Student: The target is a TPM domain-containing protein from Bacteroidota, with this sequence: MAEKLFSPEQKKEIVSAIQRAETMTSGEIQVHIENTCKGDVLDRAAEVFESLKMYQTKDRNGVLIYLAVKDQKFAILGDAGINSKVPNGFWEDTKNLMAGFFRQGKFSQGLIEGIQHAGCQLSTHFPYDAEGDQNELSDEISFG

The starting minibinder is: QYNLSPRSKKRVARLYEFMKEHGSGPVAYSSDNGWGSEDLSEEEKEAERRDNEEMQQMLQELYERVQRERARRQ

A model of the two together, with the target as the first chain:
């Protein structure tokens, strides 16, 4: 199982990164990790996006990071709200940042850096609003 | 106007159905099949980048269509 590829400490670090990023933005970040990706990586990531109910965010500002470790496939996906605000190249820049760590076998670090990078952009465009913000999605890592 | 690969055409169709069902869905993405595409030539990387860019533009347009359709039915 993909969960066994991460130590308890690494899982805590990833969850902490999600939590820290979400304190700075009204956006939601979800991480899904599995070993293998049957079929096309985007098709699978979209299925995960649906199963995690990420279409339910009020501002359409959910970001999914999907990783299939053994198949060496990953994706970052965004809903229409966040996409309407980010600059050109945001999705590819984040992908390339993460790929640099994944090439070195640094999977937890790559996830943490991707979370921080996405969180920085989210805080710029969807700053946290204590009056109106609620945590709409889980901060837990989703394992497949 | 859009010259999508056969794979990207199928992805757009699937994501469009997702949008119609849920009123929202992923419209932007970047993905990797080999940690930065080191197995691809520079020409192949560019072609893939352009295909993805066109697909994302089309998904954004389809998202807007879905929003107009849902507003009319409200």
């Amino acid at each position: 199982m993909a969960e066994k590829l991460f130590s308890p400490e690494q899982k805590k670090e990833i969850v902490s990164a999600i939590q820290r990023a979400e304190t700075m933005t009204s956006g939601e970040i979800q991480v899904h990790i599995e070993n293998t990706c049957k079929g096309d990586v985007l098709d699978r990531a979209a299925e995960v996006f649906e199963s995690l109910k990420m279409y339910q965010t009020k501002d359409r500002n959910g970001v999914l990071i999907y990783l299939a470790v053994k198949d060496q496939k990953f994706a970052i996906l965004g809903d229409a709200g966040i996409n309407s605000k980010v600059p050109n190249g945001f999705w590819e820049d984040t992908k390339n940042l993460m790929a640099g760590f994944f090439r070195q076998g640094k999977f937890s670090q790559g996830l943490i850096e991707g979370i921080q990078h996405a969180g920085c952009q989210l805080s710029t465009h969807f700053p946290y609003d204590a009056e109106g913000d609620q945590n709409e999605l889980s901060d837990e890592i989703s394992f497949g | 106007q859009y010259n999508l690969s056969p794979r990207s055409k199928k992805r757009v169709a699937r994501l469009y159905e997702f949008m119609k069902e849920h009123g929202s869905g992923p419209v932007a993405y970047s993905s990797d099949n080999g940690w930065g595409s080191e197995d691809l030539s520079e020409e192949e990387k560019e072609a893939e980048r352009r295909d993805n860019e066109e697909m994302q533009q089309m998904l954004q347009e389809l998202y807007e269509r879905v929003q107009r359709e849902r507003a009319r039915r409200q």

Tutor: All structures and binding outcomes here are computed, not measured.

Student: Is G25L with A28K an upgrade on the starting design?

Tutor: No, a predicted downgrade. Binder G25 lies against target F49 and G78 to A80, while binder A28 makes a backbone hydrogen bond with target G78 and rests on N83 and W91. Larger side chains may crowd these sites, but the new design cannot be placed reliably, so its contacts are unknown. The starting design remains the reference.

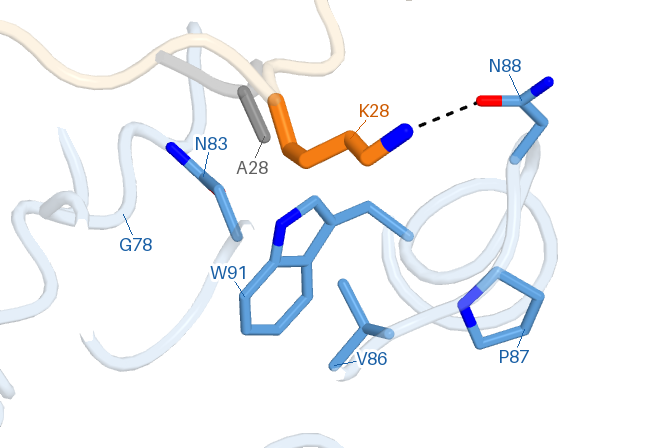
A28K near target G78, N83 and W91, with the old side chain gray, the new one orange and target residues blue. Only one of the repeated predictions is pictured each time, with dashes for its possible hydrogen bonds; the text counts only contacts that most of the models share.

Student: Should R14F be avoided?

Tutor: Not necessarily; it's predicted to be neutral. R14, in the binder's first helix, forms a salt bridge with target E47, whereas phenylalanine only grazes A46. That bridge apparently contributes little, and the reference stays.

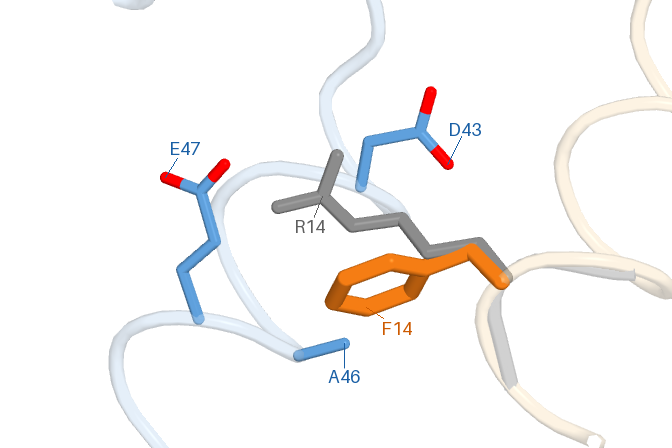
R14F beside target D43, A46 and E47.

Student: Do R11K and E38Q make this a better binder?

Tutor: No, it's modelled as no different, so neither is kept. In the first helix, lysine preserves the salt bridge to target D40 but loses arginine's contact with L42. Binder loop residue 38 goes from brushing target R103 to having no lasting contact. Retaining the positive charge at 11 may be enough here.

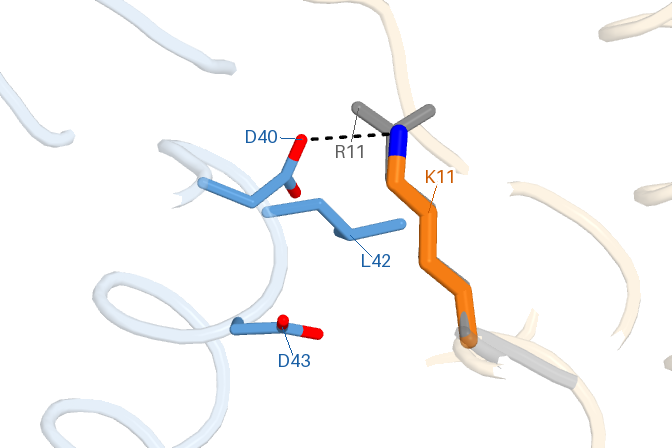
R11K with target D40, L42 and D43.

Student: What is the expected binding outcome of Y29W?

Tutor: Likely improved relative to the reference. This position is on the binder strand that pairs with a target strand, and both rings lie against target L42 and L77. The partners don't change, but the larger indole plausibly covers these leucines more fully. This design becomes the reference.

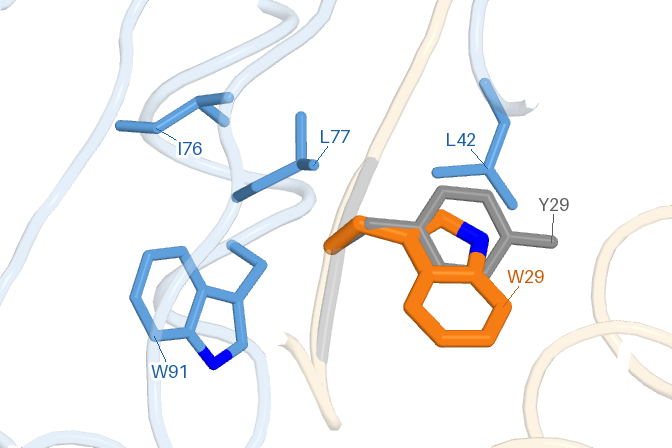
Y29W among target L42, I76, L77 and W91.

Student: Is S30A with K45R an upgrade?

Tutor: Yes, a predicted upgrade, and both carry forward. On the binder strand, alanine keeps serine's backbone hydrogen bond with target I76 and its contacts with W91 and K95. A methyl may suit those ring and chain carbons better than a hydroxyl does. Binder R11 also gains contact with target D40. Position 45, in the binder's second helix, makes no consistent contact either way, but neither substitution is tested alone.

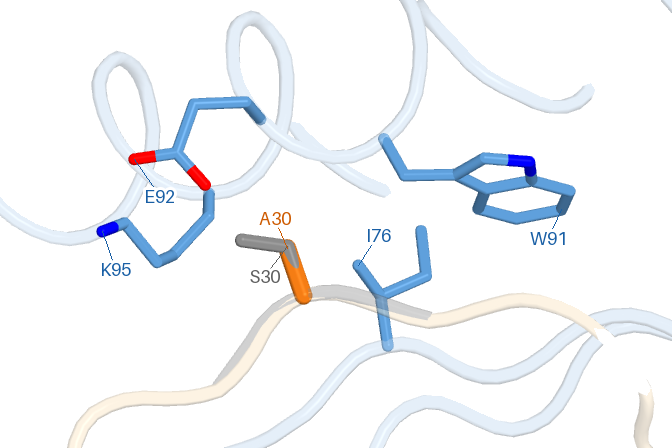
S30A next to target I76, W91, E92 and K95.

Student: Should N33T be avoided?

Tutor: Yes, predicted binding drops. Binder loop residue N33 nestles against target D40 and V41, hydrogen bonding to D40 and to the backbone of V41. Threonine touches target K73 instead. Its shorter, branched side chain probably cannot reach the same partners, so N33 stays.

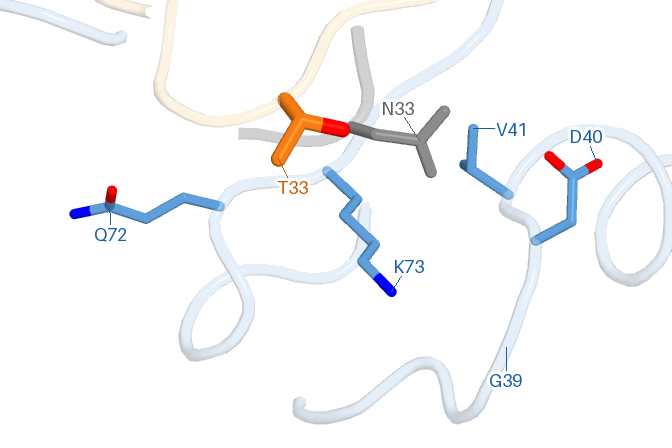
N33T with target D40, V41 and K73.

Student: Do P26A and G34L make this a better binder?

Tutor: No, a far worse one in the predictions, and both are dropped. P26, just before the binder strand, sits against target F49 and L77; alanine leaves that hydrophobic patch and only skims R60, D79 and A80. After the strand, leucine at 34 touches target K73 but loses glycine's backbone hydrogen bond with Q72. Binder F18 also parts from target F49 and Y55, suggesting a wider shift in how the binder sits.

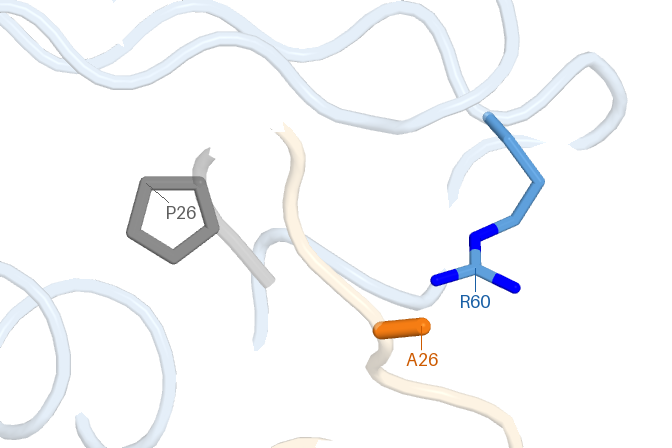
P26A near target R60, with the old binder laid onto the new pose.

Student: How is binding expected to fare with G23Y and A28Q?

Tutor: Likely impaired relative to the reference, which stands. Binder loop residue 23 gains a backbone hydrogen bond to target R60. Glutamine at 28 keeps alanine's contacts, reaches target V86 and hydrogen bonds to the backbone of P87. Elsewhere, binder S24 and Y63 lose hydrogen bonds to target Y55 and R60, respectively. Accommodating the larger residues may cost more than the new contacts return.

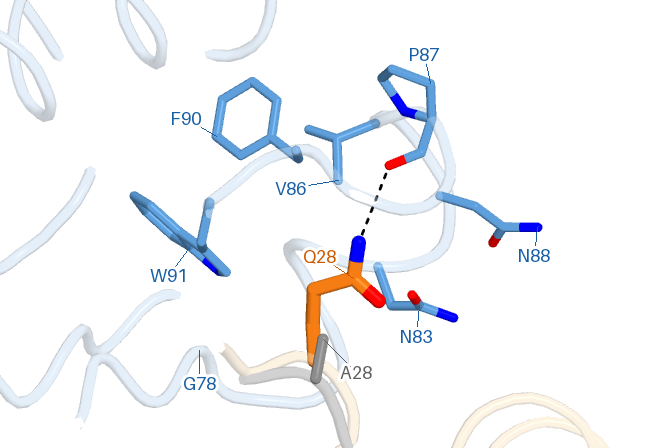
A28Q among target G78, N83, V86, P87 and W91.

Student: Is Y2F with R7E an upgrade?

Tutor: Yes, a computed upgrade, giving a new reference. Position 2 is in the binder's opening loop and position 7 in its first helix. Neither engages the target consistently, before or after, so the contacts don't explain the gain.

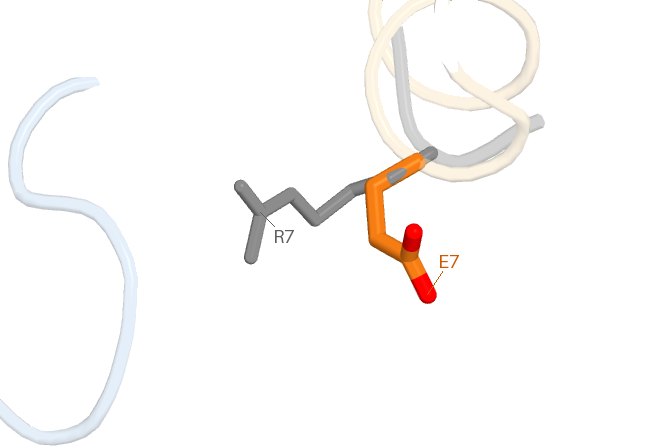
R7E, with no target residue close enough to be drawn.

Student: Should G25S with A30P be avoided?

Tutor: Yes, predicted binding drops sharply, and neither is kept. Serine at 25 loses glycine's backbone hydrogen bond to target D79. Proline at 30 still touches target W91 and K95, but the backbone bond with I76 disappears, as does the one between binder D32 and target F74. Proline has no amide hydrogen to donate, so it plausibly disrupts strand pairing, though serine may share the blame.

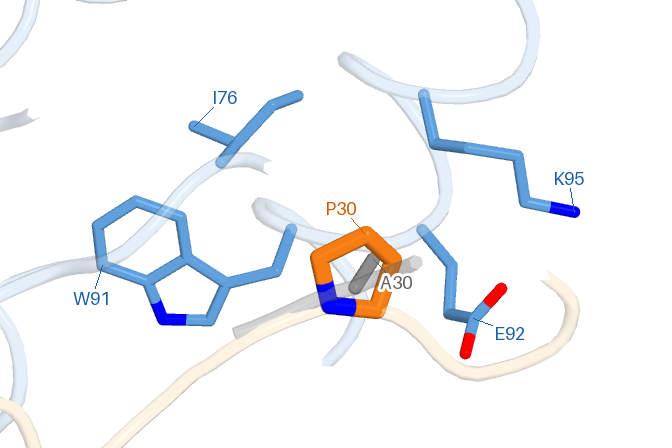
A30P beside target I76, W91, E92 and K95.

Student: Do W29Y and W35Y make this a better binder?

Tutor: No, it's predicted to be a worse one, so both tryptophans stay. Tyrosine at 29 leaves target L42 and meets I76, G78, I82, N83 and W91, hinting at a rearranged strand. In the binder loop, tyrosine at 35 occupies tryptophan's pocket, lined by target L67, F74, F102 and F107, but hydrogen bonds to the backbone of V69 instead of F102. Undoing the earlier gain at 29 could explain the decline, so the effect of W35Y is uncertain.

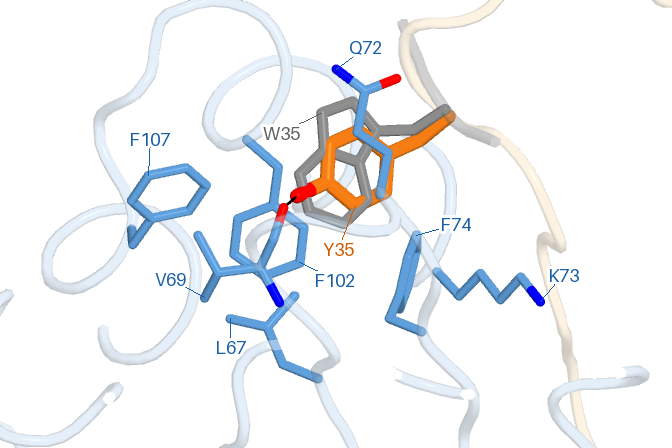
W35Y among target L67, V69, F74, F102 and F107.

Student: What is the expected binding outcome of D32E?

Tutor: Likely impaired relative to the reference, so D32 stays. At the end of the binder strand, glutamate keeps the backbone pairing with target F74 and adds a salt bridge to K95. However, neighbouring binder N33 loses its hydrogen bonds to target D40 and V41, which may outweigh the new bridge.

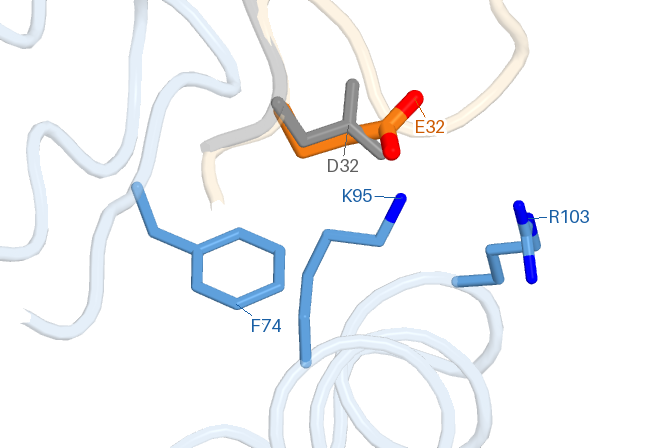
D32E with target F74, K95 and R103.

Student: Is G36R an upgrade?

Tutor: No, more of a sidegrade in the predictions, and it isn't adopted. Glycine in this binder loop just brushes target Q72, while arginine leans against it. That extra contact with a polar residue seems to add little.

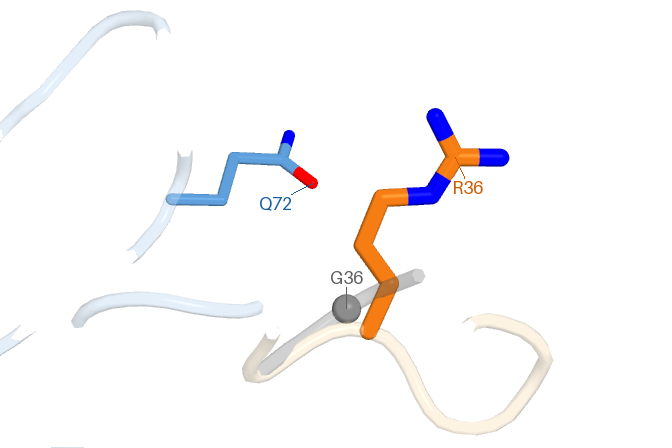
G36R next to target Q72.

Student: Should G34V be avoided?

Tutor: Yes, modelled binding drops, and glycine stays. Valine keeps the backbone hydrogen bond with target Q72, but its binder neighbours suffer: N33 loses packing against target D40, and W35 loses a backbone hydrogen bond to target R103. Glycine may permit a loop shape that positions both.

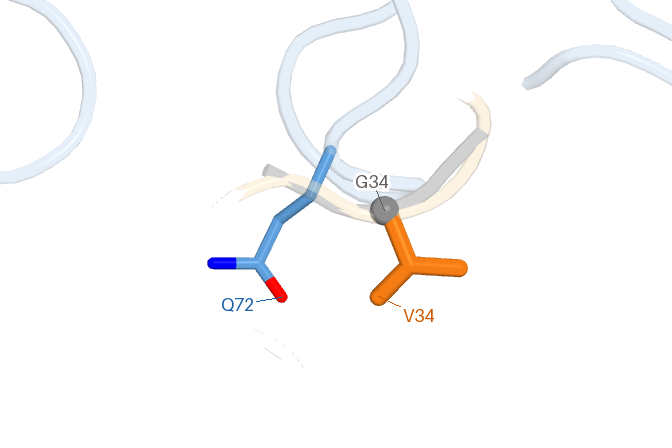
G34V beside target Q72.

Student: Does H22N make this a better binder?

Tutor: No, it's predicted to be no different, so the reference holds. At the end of the binder's first helix, asparagine keeps histidine's contact with target Y55 but loses the hydrogen bond to E50. Binder E21 also ceases to sit near the like-charged target E50, which might compensate.

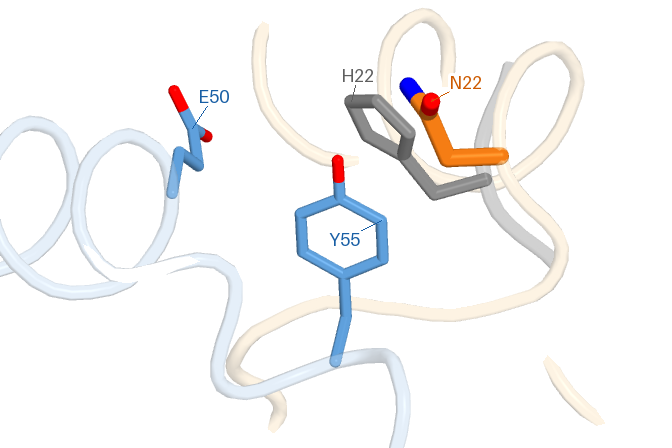
H22N with target E50 and Y55.

Student: How is binding expected to fare with R11Q and S24N?

Tutor: Likely much impaired relative to the reference, and both are discarded. In the reference, binder R11 lies across target D40, L42 and D43 and forms a salt bridge with D43. Glutamine offers only a hydrogen bond to D40, and binder N33 loses its own bond to that residue. At binder loop position 24, asparagine retains serine's hydrogen bonds to target Y55 and D79. Since lysine was tolerated at 11, the lost charge is a plausible cause, but S24N cannot be excluded.

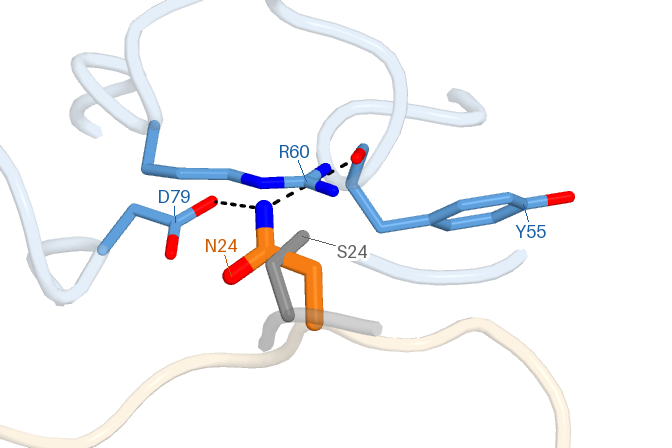
S24N among target Y55, R60 and D79.

Student: Which design comes out best overall?

Tutor: The one carrying Y2F, R7E, Y29W, S30A and K45R. It is predicted to bind far better than the starting design, with a confidently modelled interface. Its sequence is: QFNLSPESKKRVARLYEFMKEHGSGPVAWASDNGWGSEDLSEEEREAERRDNEEMQQMLQELYERVQRERARRQ

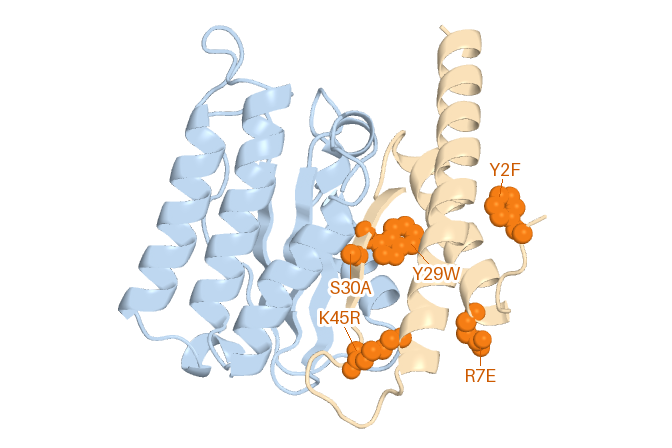
The whole final complex, with the target pale blue, the binder pale orange and side chains that differ from the start as orange spheres.

Student: What does this target want from a binder?

Tutor: The predictions favor a binder strand, residues 27 to 32, whose backbone pairs with target G78, I76 and F74. Along it they favor tryptophan at 29 against target L42 and L77, and small alanines at 28 and 30 facing target W91. Before the strand, binder P26 covers target F49 and L77. After it, the preferred loop has asparagine at 33 bonding to target D40 and V41, glycine at 34, and a large aromatic, W35, in the pocket by target F102 and F107. A positive side chain at binder position 11 appears to suit the target's acidic D40 and D43, while binder positions 14, 22 and 36 tolerate the substitutions tried.

The predictions disfavor substitutions that disturb the contacts of binder N33, including D32E and G34V. Judging only from paired substitutions, they also argue against proline within the strand, removing it at 26, larger residues at 25 or 28, and a neutral residue at 11. Here they tend to reward preserving the strand pairing and its flanking loops over simply adding contacts.